# Swaps in an antibody Fv against the cyclin-dependent kinases regulatory subunit

The target, a eukaryotic cyclin-dependent kinases regulatory subunit: MPSAPHYSSKYYDDKYEYRHVILPSEISSLIPRDVLLTEDECRKLGIRQSDGWEHYANHKPEPHILLFRRPHSGIPNDVDYL

The starting Fv, with heavy chain (HC) and light chain (LC) each numbered sequentially: VH: QVQLQESGPGLVKPSETLSLTCTVSGFSVSGYSSHWVRQAPGKGLEWLGVITSGGTTSYNTPFTSRLTISVDTSKNQFSLKLSSVTAADTAVYYCAREDSDGFDHWGQGTLVTVSS VL: EIVLTQSPDFQSVTPKEKVTITCRASQSVLIFLHWYQQKPDQSPKLLIKHAKELQSGIPSRFSGSGSGTDFTLTINSLEAEDAATYYCQQDLFRPWTFGQGTKLEIK

Predicted structure:
Amino acid sequence: MPSAPHYSSKYYDDKYEYRHVILPSEISSLIPRDVLLTEDECRKLGIRQSDGWEHYANHKPEPHILLFRRPHSGIPNDVDYL
Amino acid sequence: QVQLQESGPGLVKPSETLSLTCTVSGFSVSGYSSHWVRQAPGKGLEWLGVITSGGTTSYNTPFTSRLTISVDTSKNQFSLKLSSVTAADTAVYYCAREDSDGFDHWGQGTLVTVSS
Amino acid sequence: EIVLTQSPDFQSVTPKEKVTITCRASQSVLIFLHWYQQKPDQSPKLLIKHAKELQSGIPSRFSGSGSGTDFTLTINSLEAEDAATYYCQQDLFRPWTFGQGTKLEIK
Repeated sequence: MPSAPHYSSKYYDDKYEYRHVILPSEISSLIPRDVLLTEDECRKLGIRQSDGWEHYANHKPEPHILLFRRPHSGIPNDVDYL
Repeated sequence: QVQLQESGPGLVKPSETLSLTCTVSGFSVSGYSSHWVRQAPGKGLEWLGVITSGGTTSYNTPFTSRLTISVDTSKNQFSLKLSSVTAADTAVYYCAREDSDGFDHWGQGTLVTVSS
Repeated sequence: EIVLTQSPDFQSVTPKEKVTITCRASQSVLIFLHWYQQKPDQSPKLLIKHAKELQSGIPSRFSGSGSGTDFTLTINSLEAEDAATYYCQQDLFRPWTFGQGTKLEIK
């Protein structure tokens, strides 16, 4: 049974909110190495996120983990700060 | 009705820049992804690149250093510039619209010949 | 880059026969495979998107099937006007790629 992507909680720095998405192996094996995906490519892989999330990096040791960010206007009180 | 129309010079000298414009009607260029595809005589289709509705470009690997795709929303047009052309760039050039995957509308195509 | 290989390259067919064209991808493209028809001196026309979704205005004799790496375009009862070159195309990952084409001619 294929599993769905797993979404981390959000974390923040001064400019961006961040999250990472952990893909099931059957999906992550399709992704070209060292390529940043567009929003459309992410959608086609079954990644469901609101608008504006940018795939900005891959987690090299664990390439099935995709790193996302988007700009923010403030940091909520009870979330992680980088 | 949705229409796309390529325009530009049909003959370009080697080492110069190939420049084409796609004029669209029946839709706003700002609402869709806009693509260029070419077909060398007697050959298959080759994707060149895209400019998304958000203004982001992506180019096929052999063209990343030579290709520029841009949009002019006020004229409802998008364009292609391909620098440093050779005879291998002789082809019919198509502009095409992507609507939720797939190229649902194409221009009629324009032949560009690269010759001295 | 994802290579799409079509079979056959060329087929001479008799009207009213069933025609099958295959497209094989070098890796899974999930369902993100589309079919186009190109008649001589014309631009391509989208027939089927997402492997099996028939486009509006396309005759029902056309159908598509498959997912992953193996895809099929079927023309159930060939008509003379179906003589054309057919291309598959994937848009799961950049660069977008086309198959080499399958040319159908009428006997």

All structures and binding effects described here are computed predictions that only experiments could confirm.

## LC Leu30Arg, Phe32Met and Arg94Asn

With LC Leu30Arg, Phe32Met and Arg94Asn, predicted affinity is far lower than for the starting design. Originally, LC Leu30 rests against target Leu30 and LC Phe32 against target Lys44. LC Arg94 hydrogen-bonds to the backbone of target Leu36, lies against Thr38 and forms a salt bridge with Glu41. The mutant cannot be placed reliably on the target, and no single swap can be blamed.

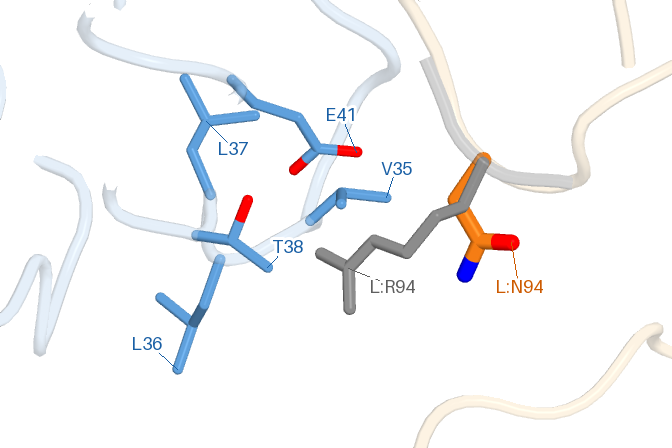
LC Arg94Asn overlaid on the earlier pose, with the old side chain gray, the new one orange, and target residues including Leu36, Thr38 and Glu41 blue. Only one of the repeated predictions is pictured each time, with dashes for its possible hydrogen bonds; a bond that most other predictions lack is treated as absent in the text.

## LC Leu92Arg

The calculation strongly disfavors LC Leu92Arg. This CDR-L3 leucine lies against target Lys44, a helix residue. No dependable pose emerges for the mutant, but a positive arginine would plausibly repel the lysine, whose hydrocarbon stem suits a nonpolar neighbor.

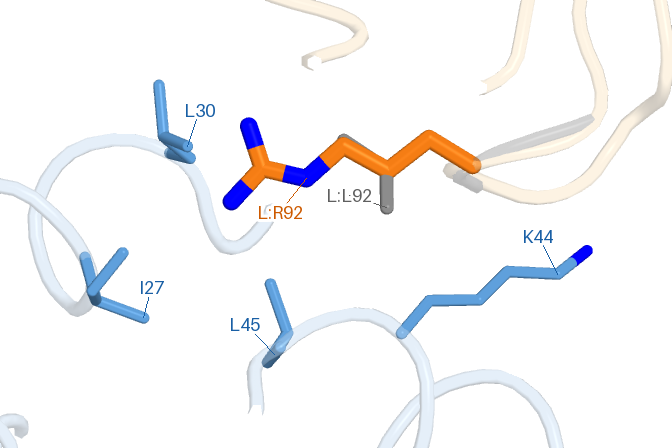
LC Leu92Arg on the earlier pose, near target Leu30, Lys44 and Leu45.

## LC Phe32Lys and Phe93Leu

Pairing LC Phe32Lys with Phe93Leu lowers predicted affinity sharply. Before the swaps, LC Phe32 contacts target Lys44, while LC Phe93 covers a nonpolar patch of target Leu30, Ile31, Pro32, Leu37 and Leu45. Placing one lysine beside another could be costly, although the mutant's pose is uncertain and the two effects cannot be separated here.

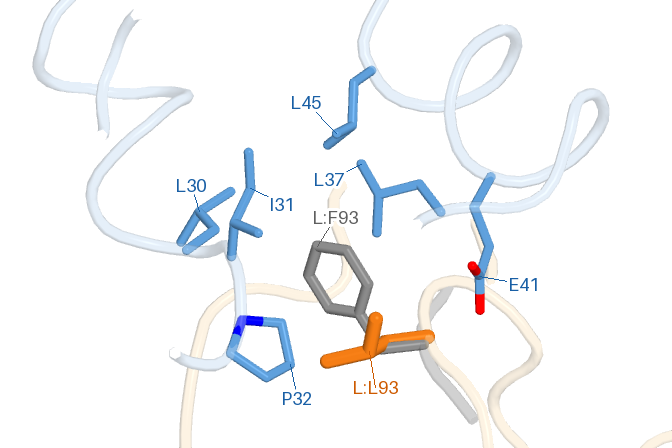
LC Phe93Leu on the earlier pose, among target Leu30, Ile31, Pro32, Leu37, Glu41 and Leu45.

## LC Gln27Leu and Trp96Asn

The mutant carrying LC Gln27Leu and Trp96Asn is heavily disfavored by the calculation. LC Gln27, in CDR-L1, hydrogen-bonds to the backbone of target Leu30, which a leucine side chain cannot do. LC Trp96 only grazes target Glu41, though its large ring might support the binder's own loops. Without a trustworthy pose, both explanations remain tentative.

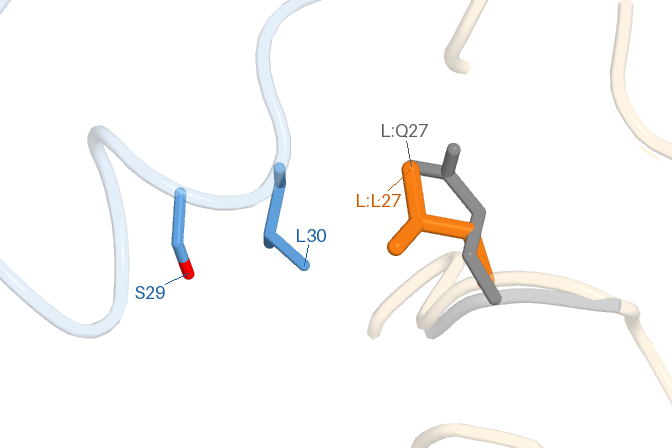
LC Gln27Leu on the earlier pose, beside target Ser29 and Leu30.

## LC Gln27Trp, Asp91Trp and Phe93Ser

Predicted affinity is much lower with LC Gln27Trp, Asp91Trp and Phe93Ser. These swaps replace the glutamine bonded to target Leu30, the aspartate salt-bridged to target Lys44 and the ring covering the nonpolar patch. Two bulky tryptophans may also be hard to accommodate, but the modelled complex is too uncertain to show this.

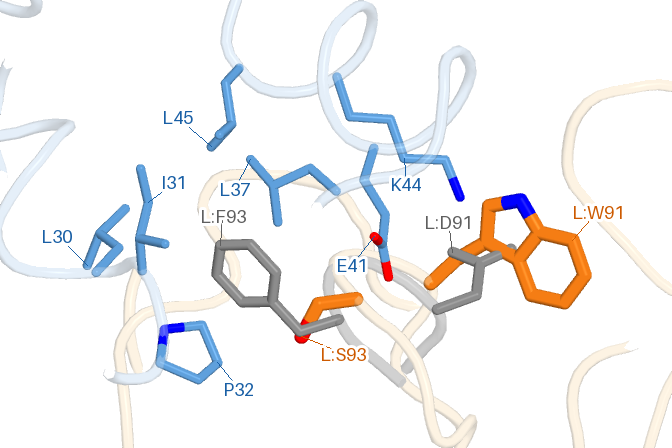
LC Phe93Ser and Asp91Trp on the earlier pose, with target Pro32, Leu37, Lys44 and Leu45.

## LC Ser28Glu, Asp91Glu and Phe93Ser

Together, LC Ser28Glu, Asp91Glu and Phe93Ser give far lower predicted affinity. LC Ser28 only brushes target Leu30. Glutamate at LC 91 keeps the charge that pairs with target Lys44 but lengthens its reach, and serine at LC 93 offers little nonpolar surface. Any of these changes might matter, and there is no reliable pose to distinguish them.

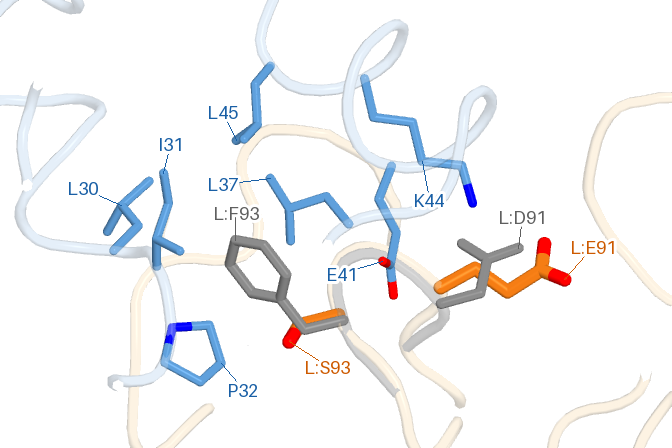
LC Phe93Ser and Asp91Glu on the earlier pose, with target Leu30, Glu41, Lys44 and Leu45.

## LC Asp91Tyr and Leu92Asp

LC Asp91Tyr with Leu92Asp is disfavored by a wide margin in the calculation. Both original residues engage target Lys44, the aspartate through a salt bridge and a backbone hydrogen bond, the leucine through packing. Shifting the negative charge along by one position apparently cannot replace that arrangement, and the mutant finds no convincing placement.

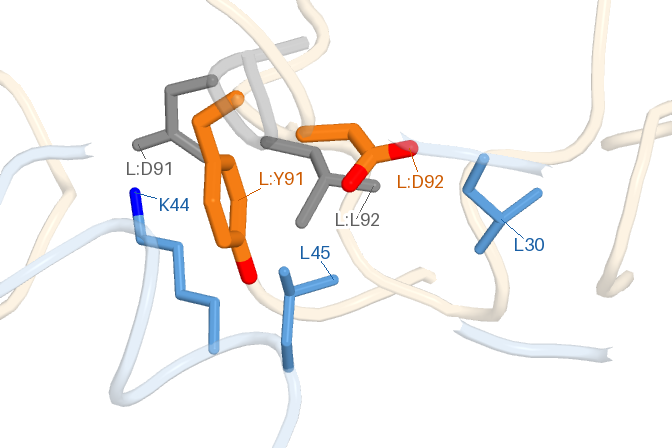
LC Leu92Asp and Asp91Tyr on the earlier pose, near target Leu30, Lys44 and Leu45.

## LC Phe93Leu

On its own, LC Phe93Leu gives higher predicted affinity. The leucine gives up the ring's contacts with the nonpolar patch and settles against target Glu41, while neighboring LC Leu92 gains contact with target Leu45. The smaller side chain may let CDR-L3 sit more comfortably. This also points to LC Phe32Lys as the liability in the earlier pair. The mutant becomes the best design so far.

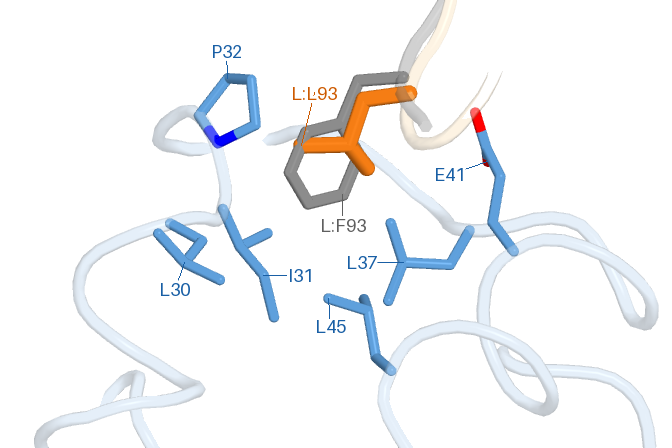
LC Phe93Leu with target Leu30, Ile31, Pro32, Leu37, Glu41 and Leu45.

## LC Gln27Leu

Adding LC Gln27Leu to the best design so far lowers predicted affinity. The hydrogen bond to the backbone of target Leu30 disappears, and the new leucine makes only glancing contact. Although that target residue is nonpolar, what it offers this position is its polar backbone, which likely explains the preference for glutamine.

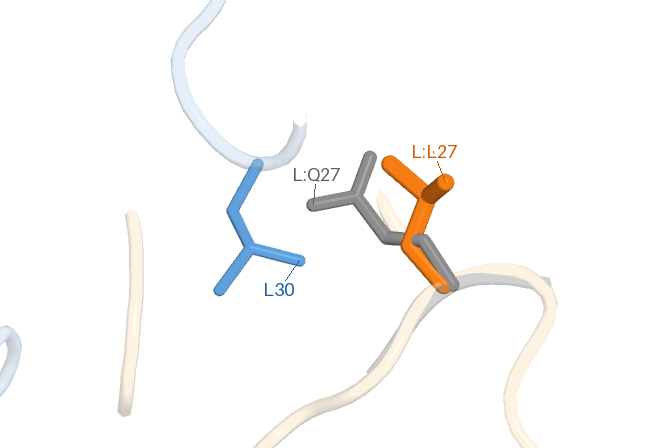
LC Gln27Leu beside target Leu30.

## HC Asp101Glu with LC Asp91Asn and Leu93Val

The calculation strongly disfavors HC Asp101Glu combined with LC Asp91Asn and Leu93Val. In the best design so far, both aspartates form salt bridges with target Lys44, and HC Asp101 also lies near the like-charged target Asp40. The swaps lengthen one acid, neutralize the other and shorten the side chain resting on target Glu41. With the pose unresolved, their separate effects are unknown.

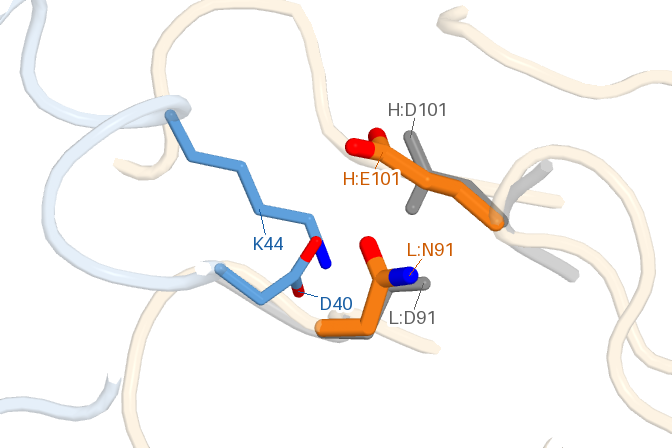
HC Asp101Glu and LC Asp91Asn on the earlier pose, near target Asp40 and Lys44.

## HC Gly102Ala and Phe103Leu

With HC Gly102Ala and Phe103Leu, predicted affinity is higher. Neither CDR-H3 position touches the target consistently, before or after, so contacts do not explain the gain. One possibility is a change in the shape or flexibility of the loop that presents HC Asp101. Both swaps join the best design so far.

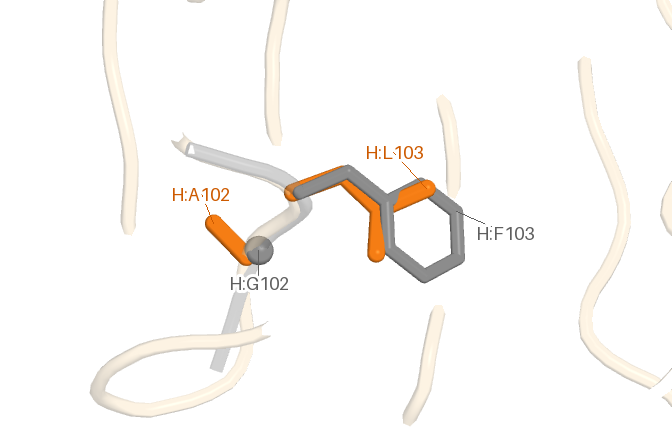
HC Gly102Ala and Phe103Leu, with no target residue close enough to draw.

## LC Arg94Val

LC Arg94Val is disfavored by the calculation. Valine preserves the backbone hydrogen bond and packing with target Glu41, but loses the salt bridge to it, the hydrogen bond to target Leu36 and the contact with target Thr38. Arginine's length and charged tip seem to let it engage both the helix and the adjoining loop.

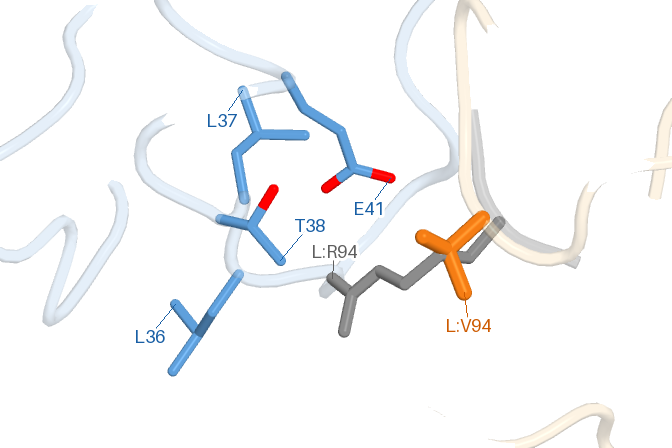
LC Arg94Val with target Leu36, Leu37, Thr38 and Glu41.

## HC Asp101Ser with LC Leu92Ile and Arg94Ile

Combining HC Asp101Ser with LC Leu92Ile and Arg94Ile makes predicted affinity far lower. Serine loses the aspartate's salt bridges to target Arg43 and Lys44. LC Ile92 keeps contact with target Leu45 but leaves Lys44, and LC Ile94 retains only packing and a backbone hydrogen bond with target Glu41. LC Leu93 gains a contact with target Pro32, apparently too little to offset these combined losses.

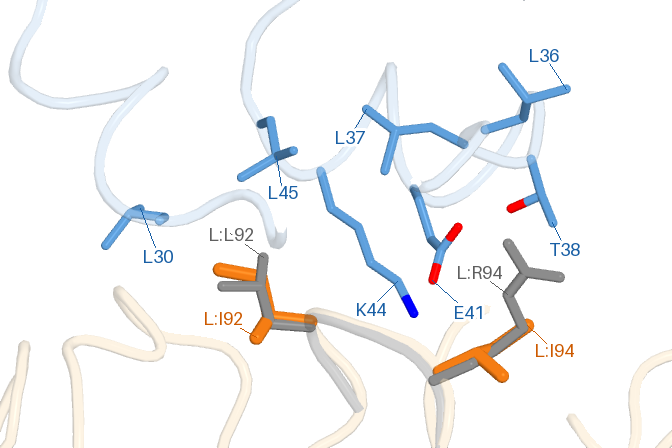
LC Arg94Ile and Leu92Ile with target Leu36, Thr38, Glu41, Lys44 and Leu45.

## LC Leu93His

The single swap LC Leu93His sends predicted affinity much lower. Leucine lies against target Glu41, whereas the histidine mutant has no well-defined pose. Since both leucine and phenylalanine fare better, this position probably prefers a nonpolar side chain, even with an acid nearby.

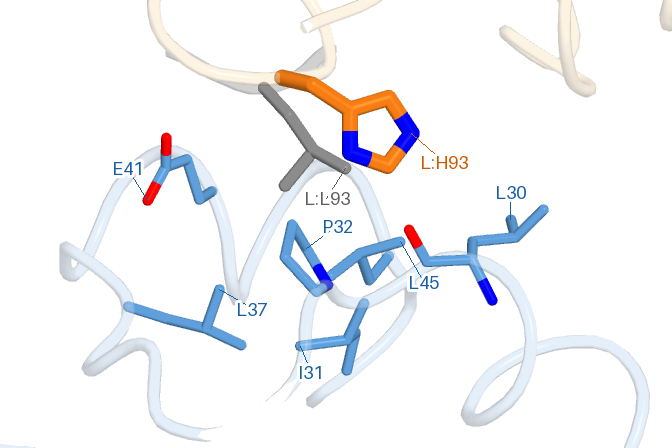
LC Leu93His on the earlier pose, among target Pro32, Leu37, Glu41 and Leu45.

## LC Ser28Tyr

For LC Ser28Tyr, predicted affinity is lower. Tyrosine presses against target Leu30, which the serine hardly reaches, but LC Leu30 loses its own contact with that residue. The larger side chain appears to displace a useful neighbor, so a new contact need not be a net gain.

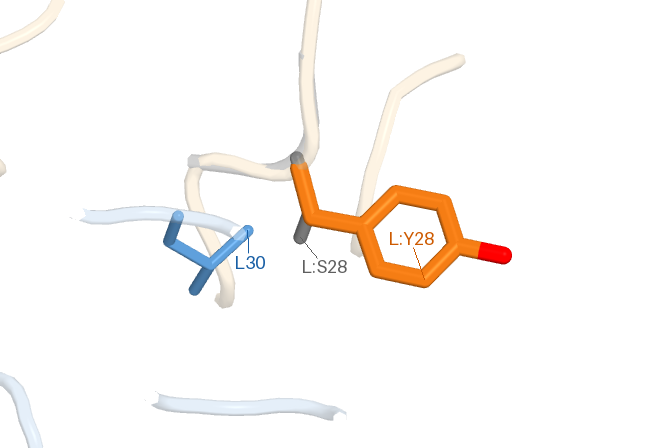
LC Ser28Tyr beside target Leu30.

## LC Leu30Ile, Arg94Asp and Trp96Leu

LC Leu30Ile, Arg94Asp and Trp96Leu together are strongly disfavored by the calculation. LC Leu30 normally contacts target Leu30, while LC Trp96 has no persistent target contact. The charge reversal at LC 94 is a natural suspect, since it would set an acid against target Glu41. However, the pose is unreliable and that swap is not tested alone.

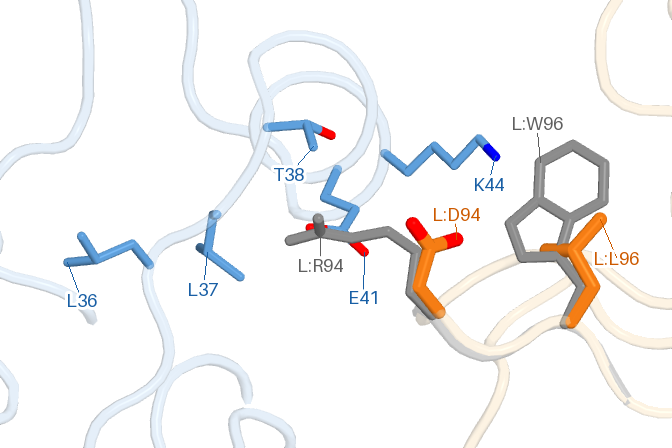
LC Arg94Asp and Trp96Leu on the earlier pose, near target Leu36, Thr38, Glu41 and Lys44.

## HC Ser28Pro and Ser53Lys with LC Asp91Ser

HC Ser28Pro and Ser53Lys with LC Asp91Ser are favored by the calculation. The HC positions, in CDR-H1 and CDR-H2, make no lasting target contact in either form. LC Ser91 keeps the backbone hydrogen bond to target Lys44 but gives up the salt bridge, which is evidently dispensable in this combination. The contacts do not account for the gain, and all three swaps pass into the best design so far.

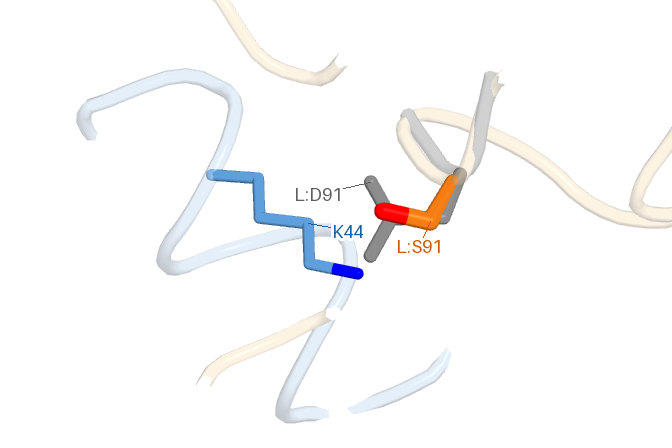
LC Asp91Ser beside target Lys44.

## HC Asp101Lys

HC Asp101Lys leaves predicted affinity far lower. The aspartate forms salt bridges with target Arg43 and Lys44, despite sitting near target Asp40. The mutant cannot be positioned with confidence, but repulsion from the two basic residues probably outweighs any attraction to the acid.

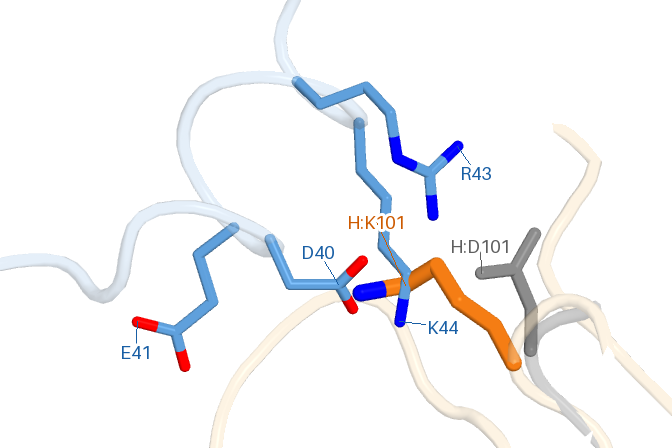
HC Asp101Lys on the earlier pose, near target Asp40, Glu41, Arg43 and Lys44.

## The final design

The best design overall: VH: QVQLQESGPGLVKPSETLSLTCTVSGFPVSGYSSHWVRQAPGKGLEWLGVITKGGTTSYNTPFTSRLTISVDTSKNQFSLKLSSVTAADTAVYYCAREDSDALDHWGQGTLVTVSS VL: EIVLTQSPDFQSVTPKEKVTITCRASQSVLIFLHWYQQKPDQSPKLLIKHAKELQSGIPSRFSGSGSGTDFTLTINSLEAEDAATYYCQQSLLRPWTFGQGTKLEIK

It carries HC Ser28Pro, Ser53Lys, Gly102Ala and Phe103Leu, together with LC Asp91Ser and Phe93Leu. Its predicted affinity is far higher than that of the starting design, and its interface is modelled with confidence.

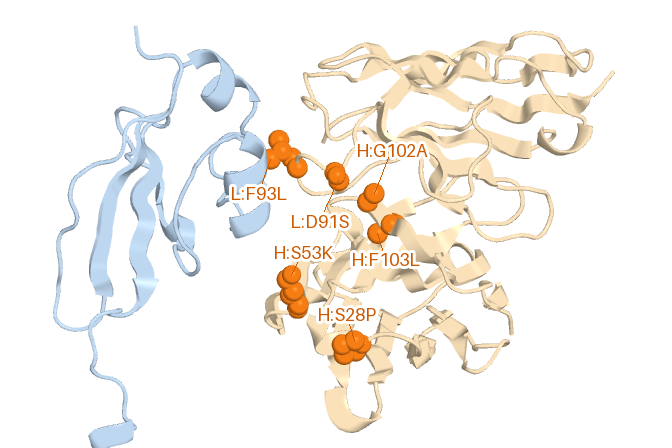
The final complex, with the target pale blue, the binder pale orange and the side chains that differ from the start as orange spheres.

## What this target wants from a binder

The predictions favor complementary charges along the target helix bearing Glu41, Arg43 and Lys44. Arginine at LC 94 pairs with target Glu41 and reaches the loop at Leu36 and Thr38, while aspartate at HC 101 pairs with target Arg43 and Lys44.

Around these, they favor nonpolar packing: LC Phe32 on target Lys44, LC Leu92 on target Lys44 and Leu45, LC Leu93 on target Glu41, and LC Leu30 on target Leu30. Polar glutamine at LC 27 suits the target's backbone. A small serine can serve at LC 91, at least alongside its accompanying HC swaps.

The calculations argue against lysine at HC 101, positive charge at LC 32 or 92, a short nonpolar residue at LC 94, histidine at LC 93, leucine at LC 27 and a bulky ring at LC 28. Positions without direct target contact also deserve attention, as the favored pair at HC 102 and 103 shows.